# Variants of an antibody Fv against WhiB

The target was the transcriptional regulator WhiB from Actinomycetes: MDWKLDAACQGEDPERFFPVGHSGSALLQEQQAKDVCRRCPVVEQCLAWAMDTRQEFGVWGGRNEDERRSMRRRAARQTRTDTSRS

The starting antibody Fv was: VH: EVQLVQSGAEVKKPGSSVKVSCKASGYTFSKYVISWVRQAPGQGLEWMGEIFLNLGTIYYAQKFQGRVTITADESTSTAYMELSSLRSEDTAVYYCARYGKPEKRFEYWGQGTLVTVSS VL: NFMLTQPHSVSESPGKTVTISCTRSSGSIGDRFVQWYQQRPGSAPTTVIYRDSNRPSGVPDRFSGSIDSSSNSASLTISGLKTEDEADYYCYSVDEELKQAVFGGGTKLTVL

Predicted starting complex, target first:
């Protein structure tokens, strides 16, 4: 709950975390946003929140849209594997 | 209404240069990426490069590095693509296109500019 | 860097289903989202699939996209083919190393 007050991104323009386009400019913007997240003391809480709320766009908790999609797919496989063992 | 309007067709000789314009309207020009994509007759699409004024970035496809120059004039909301040292294989339709937000897809395309390079 | 390889042409009868493949030559197809573009003669391309499988507003649900990690490919599937689907189709993705967009070679769909 209070983790948002400690986030490193609080002093940044919010648009920096939403890359525009799909090629070189977007990749640079994505890396810059990840660099801010790498300094963030609450990066894990931010990522957990983005995963829980299913944020489709932007860099959250140091992860881009593609990475969060892959994380959700992996989590879904683990749940099925655990269920199969029970 | 978003529009991208390109300059007219051109006929060029080998070894010369061409500069195609793309005038944008209906949005804040500096806040979106403009890309250039070409298509030779009967051939596929080739991404050439992009410009994004808000980030101050210009990127070129490796194939065109050194021959292509992409610029923009914010006061006229116009992007430009200049291709130098033209050859017959540069004969193509040249498109400008804009990515959408937040979806990272080409939502808007110019009408295309035919550049014919003939000896 | 990588290439996206598509069949040069495919054909199928009205009402049937066609699948157009898009194979990535190196790296993983799942690394970055795939898009699909439709282009009719004399016109600029339009998006039919983005984010691997999403349809823009106005694109019929008979267009679908999928990813197959085992063949390192994306597929565009068009069911209930109509004559207006006759067009060129391009897949599209991003090369992170070269920082550039990549189009596939294109596939001409003929509806016979």
């Amino acid at each position: 709950m209070d983790w948002k007050l400690d986030a490193a991104c609080q002093g940044e323009d919010p648009e920096r975390f939403f890359p525009v386009g799909h090629s070189g400019s977007a990749l640079l913007q994505e890396q810059q946003a990840k660099d801010v997240c790498r300094r963030c003391p609450v990066v894990e809480q931010c990522l957990a929140w983005a995963m829980d709320t299913r944020q489709e766009f932007g860099v959250w908790g140091g992860r881009n849209e593609d990475e969060r999609r892959s994380m959700r797919r992996r989590a879904a496989r683990q749940t099925r594997t655990d269920t199969s063992r029970s | 209404e978003v529009q991208l309007v390109q300059s007219g067709a051109e006929v060029k000789k080998p070894g010369s240069s061409v500069k195609v314009s793309c005038k944008a309207s209906g949005y804040t020009f500096s806040k979106y990426v403009i890309s250039w994509v070409r298509q030779a007759p009967g051939q596929g699409l080739e991404w050439m490069g992009e410009i994004f004024l808000n980030l101050g970035t210009i990127y070129y496809a490796q194939k065109f590095q050194g021959r292509v120059t992409i610029t923009a004039d914010e006061s006229t909301s116009t992007a430009y693509m200049e291709l130098s040292s033209l050859r017959s294989e540069d004969t193509a339709v040249y498109y400008c296109a804009r990515y959408g937000k937040p979806e990272k897809r080409f939502e808007y395309w110019g009408q295309g500019t035919l550049v014919t390079v003939s000896s | 860097n990588f290439m996206l390889t598509q069949p040069h042409s495919v054909s199928e009868s009205p009402g049937k289903t066609v699948t157009i493949s898009c194979t990535r030559s190196s790296g993983s197809i799942g690394d970055r989202f795939v898009q699909w573009y439709q282009q009719r003669p004399g016109s600029a391309p339009t998006t039919v699939i983005y984010r691997d499988s999403n349809r823009p507003s106005g694109v019929p649900d008979r267009f679908s996209g999928s990813i197959d990690s085992s063949s390192n490919s994306a597929s565009l599937t068009i069911s209930g083919l109509k004559t207006e689907d006759e067009a060129d189709y391009y897949c599209y993705s991003v090369d992170e190393e070269l920082k550039q967009a990549v189009f596939g070679g294109g596939t001409k769909l003929t509806v016979l």

The site centered on a target loop running from Pro19 to Ser23 and the helix that begins at Gly24. Beside it lay Glu56 and Phe57 in another loop, and a charged helical surface bearing Glu65, Asp66, Arg69 and Arg73.

All structures and binding effects described here were predicted by computation, not measured. Binder residues are marked HC (heavy chain) or LC (light chain) and numbered sequentially along each chain; unmarked residues belong to the target. Each mutant was compared with the parent sequence, meaning the best design up to that point.

## The charged helix and the loop around His22

The first mutant combined HC Glu103 to Arg with LC Asp52 to Ser. The glutamate had only grazed target Phe57, while the aspartate had formed a salt bridge with Arg69. The calculation strongly disfavored the pair, and it was dropped. No reliable bound structure emerged. Both changes removed negative charge, which may have suited the target's arginines poorly, but their effects could not be separated here.

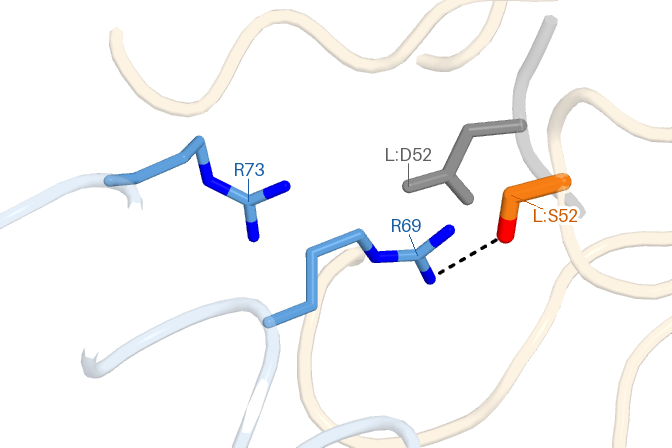
LC Asp52 to Ser is shown near target Arg69 and Arg73, with the old side chain in gray, the new one in orange and target residues in blue. Dashes in these pictures mark polar contacts in a single prediction; the text counts only contacts that most of the models share.

HC Tyr32 to Ile was tested together with LC Phe33 to Glu. The tyrosine had made marginal contact with Val20; the phenylalanine had rested against Glu65, Asp66 and Arg69, with a backbone hydrogen bond to Asp66. This mutant was strongly favored and became the parent sequence. LC Glu33 kept the backbone bond and now lay against His22, whose hydrogen bond partner switched from LC Gln35 to LC Tyr92. The HC Lys104 backbone also bonded to His22, and LC Arg51 gained a salt bridge with Glu56. A better fit around the histidine may have outweighed the cost of placing an acid near Glu65 and Asp66.

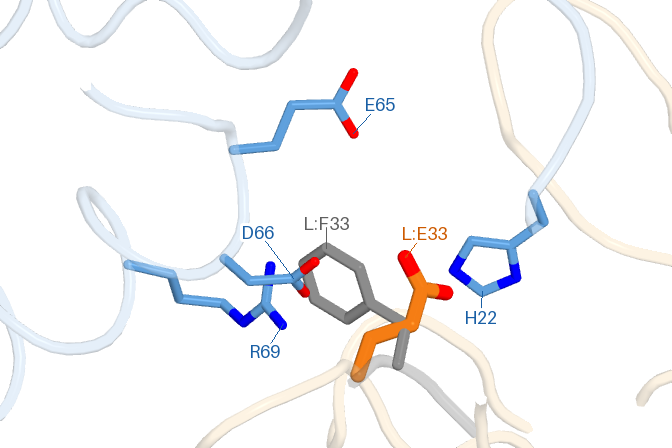
LC Phe33 to Glu is shown with target His22, Glu65, Asp66 and Arg69.

HC Tyr99 to Gln replaced a CDR-H3 ring that had covered Gly21 and His22 and hydrogen bonded to Ser23. The calculation was essentially indifferent, so the tyrosine stayed. Glutamine preserved the packing and bonded to the His22 backbone instead, which suggested that one polar contact could stand in for the other.

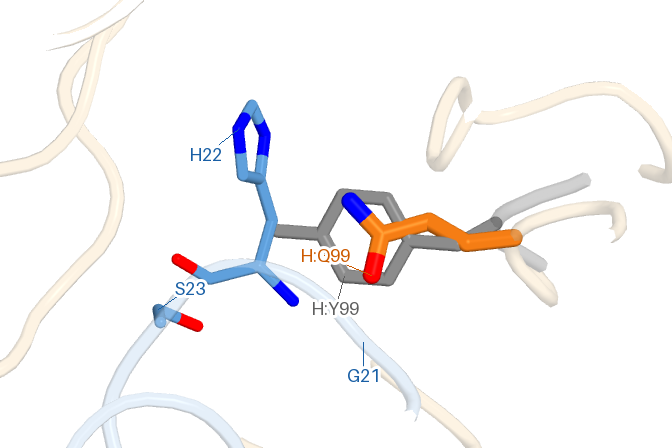
HC Tyr99 to Gln is shown with target Gly21, His22 and Ser23.

In CDR-L3, LC Tyr92 to Gln altered a residue that had both packed against His22 and hydrogen bonded to it. The change was strongly disfavored. The mutant could not be placed on the target with confidence, so its contacts were unknown. A smaller, flexible amide probably could not support the histidine as the ring had.

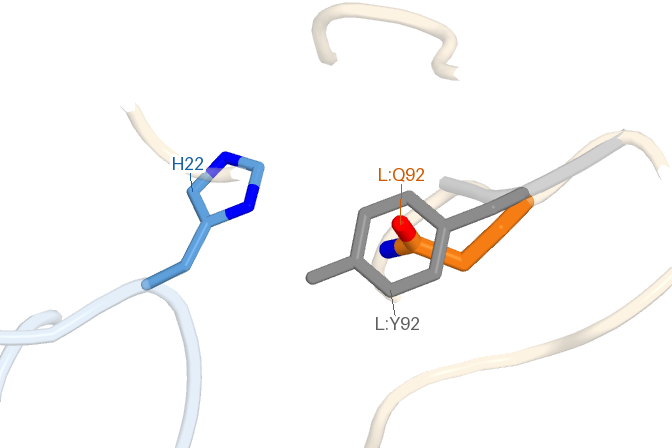
LC Tyr92 to Gln is shown with target His22, with the mutant laid onto the parent's pose.

HC Ile32 to Tyr restored the starting residue in CDR-H1, where isoleucine had only brushed Val20. The calculation favored this mutant, which became the parent sequence. Tyrosine was just as peripheral, although neighboring HC Val33 gained contact with Gly21 and HC Tyr99 lost its bond to Ser23. These contacts did not clearly explain the gain. The reversal did, however, isolate LC Phe33 to Glu as the source of the earlier improvement.

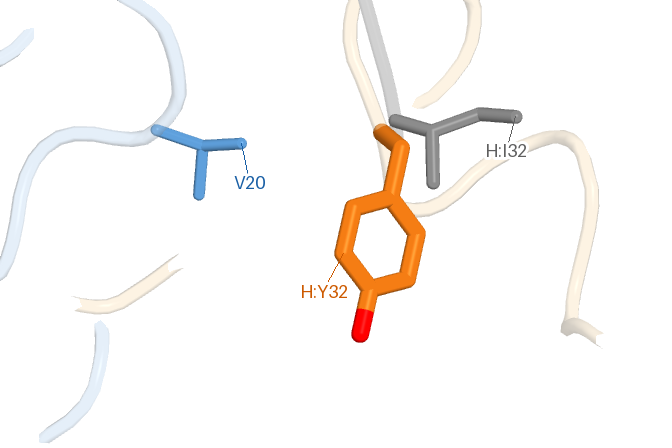
HC Ile32 to Tyr is shown with target Val20.

## The His22 loop and the adjoining helix

The next mutant carried HC Thr57 to Ala and HC Lys104 to Asn. The threonine, in CDR-H2, had hydrogen bonded to Ser25. The lysine, in CDR-H3, had lain along Gly21 and His22, bonded to His22 through its backbone and formed a salt bridge with Glu65. Together the changes were disfavored. Alanine scarcely reached Ser25, while asparagine bonded to the backbone of Pro19 and Gly21 but gave up His22 and Glu65. Losses at either position could have been responsible.

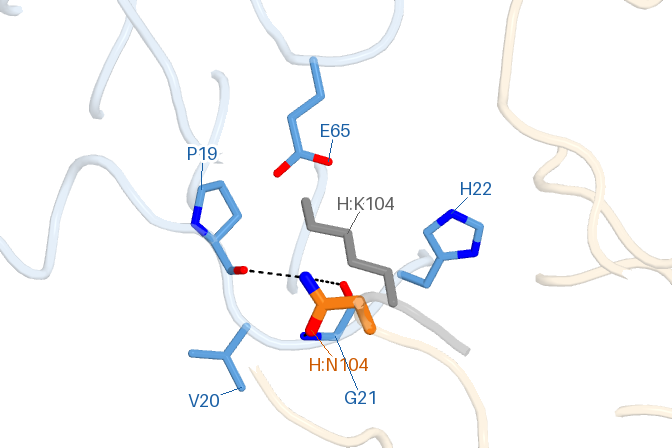
HC Lys104 to Asn is shown with target Pro19, Val20, Gly21, His22 and Glu65.

HC Lys104 to Pro changed only that link between the target loop and Glu65. It was strongly disfavored by the calculation. Proline still touched Gly21 and His22, but the salt bridge and backbone hydrogen bond were gone. Proline has neither a charge nor a backbone NH, and packing alone appeared insufficient.

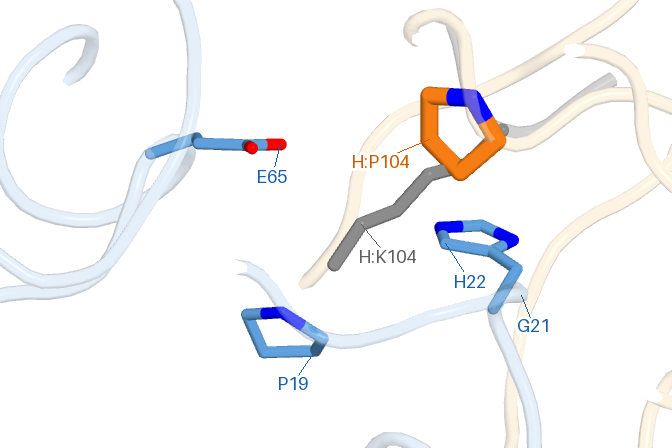
HC Lys104 to Pro is shown with target Pro19, Gly21, His22 and Glu65.

HC Leu55 to Phe was paired with LC Tyr92 to Phe. The CDR-H2 leucine had contacted Gln29, and the tyrosine had supplied packing and a hydrogen bond to His22. The calculation disfavored this combination. HC Phe55 reached Leu28 as well as Gln29, and LC Phe92 stayed against His22 without bonding to it. The backbone bond from HC Lys104 to His22 also disappeared. Poorer hydrogen bonding around the histidine was a plausible cause, though neither change was tested alone.

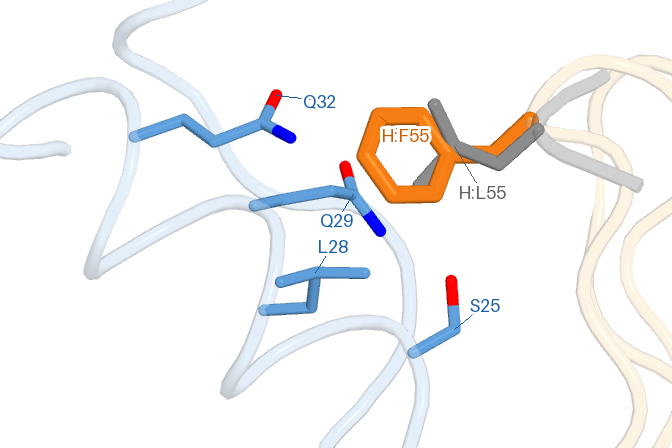
HC Leu55 to Phe is shown with target Ser25, Leu28, Gln29 and Gln32.

Also in CDR-H2, HC Tyr59 to Arg replaced a ring that had sat over Gly24 and Ser25. This mutant was strongly disfavored. Arginine retained only the Gly24 contact. A flat ring probably fitted the exposed backbone better, and a positive charge is generally a poor match for the start of a helix.

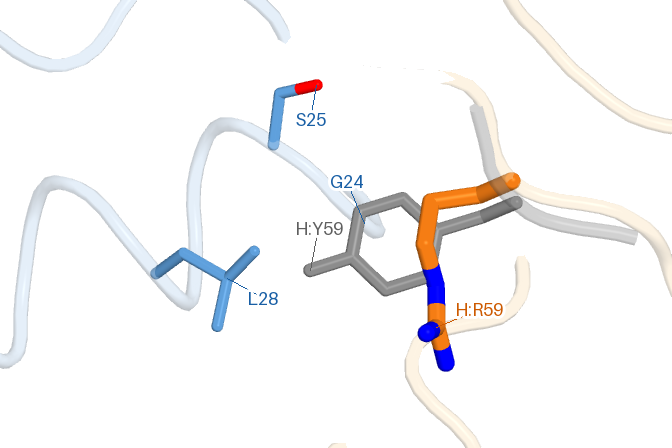
HC Tyr59 to Arg is shown with target Gly24, Ser25 and Leu28.

## Phe57 and the charged surface

HC Pro102 to Phe was combined with LC Arg51 to Tyr. The CDR-H3 proline had packed against Phe57. The CDR-L2 arginine had touched Glu56, bonded to its backbone and formed a salt bridge with Glu65, while lying close to the like-charged Arg69. The pair was strongly disfavored. HC Phe102 hardly met Phe57, and HC Lys104 lost its backbone bond to His22. LC Tyr51 made hydrogen bonds with Glu56, Glu65 and Arg69, but no salt bridge. Removing the proline may have unsettled CDR-H3, although the tyrosine could also have contributed.

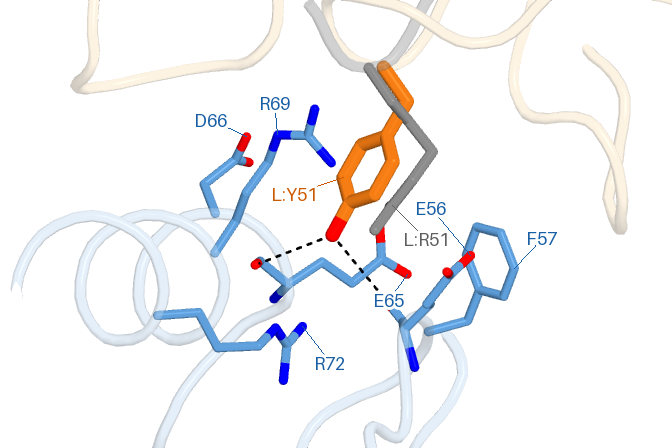
LC Arg51 to Tyr is shown with target Glu56, Phe57, Glu65, Asp66, Arg69 and Arg72.

Another mutant joined LC Asp31 to Gly, at a position just skimming Asp66, with LC Arg51 to Gln, at the partner of Glu56 and Glu65. It was neither favored nor disfavored, and the parent sequence was retained. Glycine remained peripheral, and glutamine kept only the bond to the Glu56 backbone. Losing the salt bridge may have been offset by relief of the repulsion with Arg69.

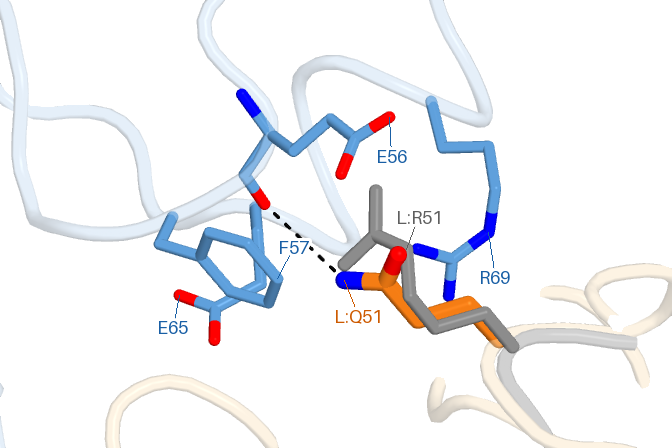
LC Arg51 to Gln is shown with target Glu56, Phe57, Glu65 and Arg69.

HC Pro102 to Ile and LC Arg32 to Lys altered the contact with Phe57 and a CDR-L1 residue that had formed salt bridges with Glu30 and Asp66. The calculation strongly disfavored the mutant and gave no dependable model of the complex. Lysine keeps the charge but may span the acids less well than arginine's broad guanidinium group. Loss of the proline was an equally possible cause.

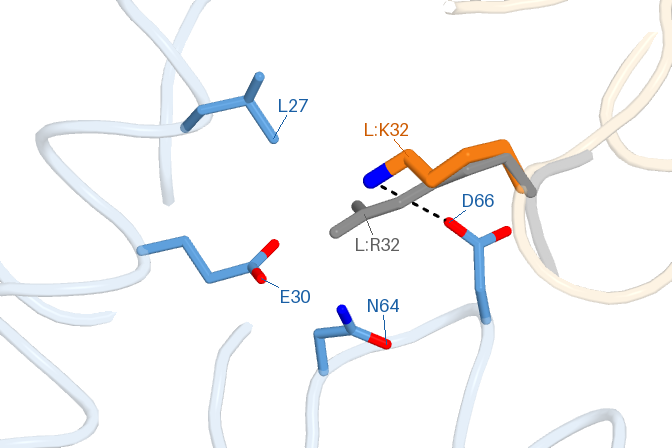
LC Arg32 to Lys is shown with target Leu27, Glu30, Asn64 and Asp66.

HC Lys104 to Ala shortened the residue that had engaged Gly21, His22 and Glu65. The change was strongly disfavored. Alanine kept only packing against His22. Like asparagine and proline, it lacked both the Glu65 salt bridge and the backbone bond to His22, which suggested that lysine's reach and charge mattered.

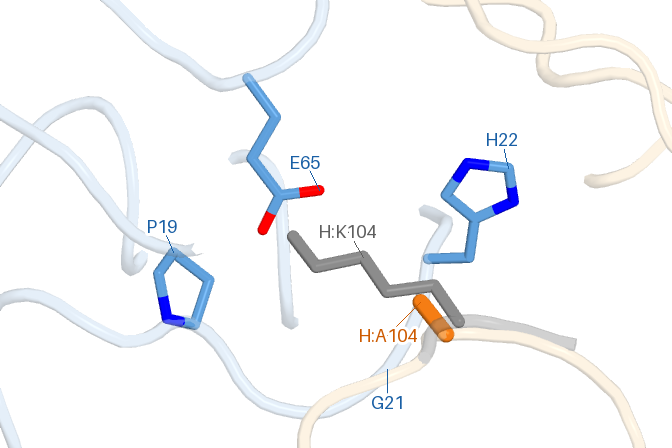
HC Lys104 to Ala is shown with target Pro19, Gly21, His22 and Glu65.

LC Asp52 to Ser was then made alone, at a CDR-L2 position that now paired with both Arg69 and Arg73. The calculation disfavored it. Serine made no lasting contact with the target, consistent with a need for negative charge opposite these arginines.

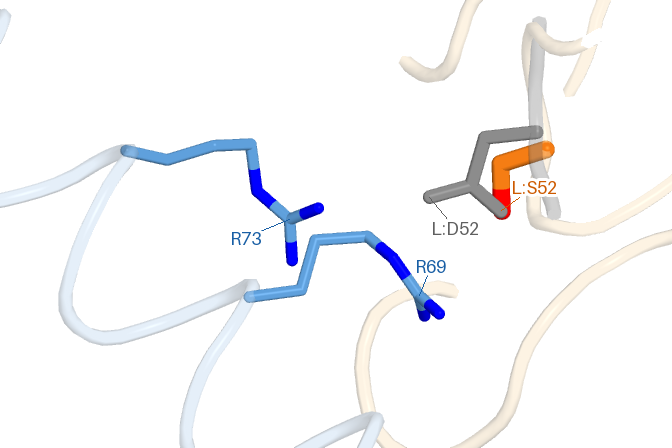
LC Asp52 to Ser is shown with target Arg69 and Arg73.

## The surface around Val20

HC Phe52 to Leu was tested with HC Lys101 to Ser. Both original residues had packed against Val20, and the phenylalanine had also met Ser25. This combination was strongly disfavored, and no trustworthy bound arrangement was obtained. The smaller side chains may have left the hydrophobic valine poorly covered, but their separate effects were unresolved.

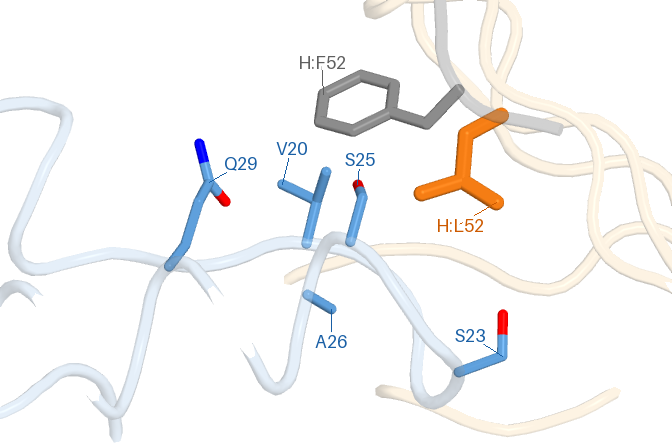
HC Phe52 to Leu is shown with target Val20, Ser23, Ser25, Ala26 and Gln29.

## The interface as a whole

The best design overall was: VH: EVQLVQSGAEVKKPGSSVKVSCKASGYTFSKYVISWVRQAPGQGLEWMGEIFLNLGTIYYAQKFQGRVTITADESTSTAYMELSSLRSEDTAVYYCARYGKPEKRFEYWGQGTLVTVSS VL: NFMLTQPHSVSESPGKTVTISCTRSSGSIGDREVQWYQQRPGSAPTTVIYRDSNRPSGVPDRFSGSIDSSSNSASLTISGLKTEDEADYYCYSVDEELKQAVFGGGTKLTVL

It differed from the start only by LC Phe33 to Glu and was strongly favored over it by the calculation. Confidence in its predicted interface was moderate.

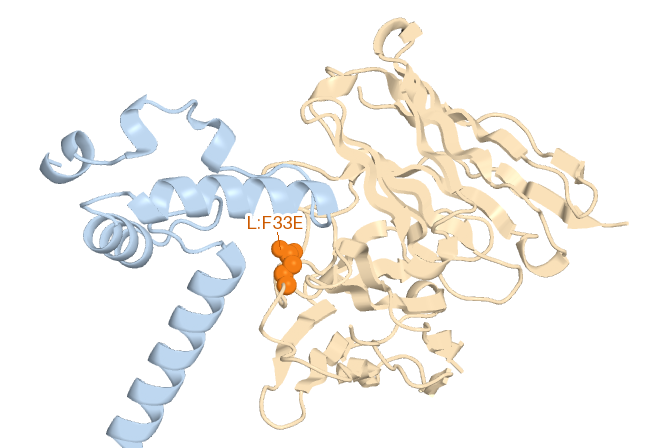
The final complex is shown with the target in pale blue, the binder in pale orange and the side chain that differs from the start as orange spheres.

The predictions favored a binder that enclosed target His22, using glutamate at LC 33, tyrosine at LC 92 and a lysine at HC 104 that also reached Glu65. They preferred tyrosine at HC 59, over Gly24 and Ser25, and an acid at LC 52, opposite Arg69 and Arg73. Paired changes gave less certain support for keeping HC Phe52 and HC Lys101 on Val20, HC Thr57 on Ser25, HC Pro102 on Phe57, and LC Arg32 between Glu30 and Asp66.

Glutamine was tolerated at HC 99 and, alongside LC Gly31, at LC 51. The changes to avoid, by these predictions, were small or uncharged replacements for HC Lys104, loss of the charge at LC Asp52, and flexible polar side chains in place of the rings of HC Tyr59 and LC Tyr92.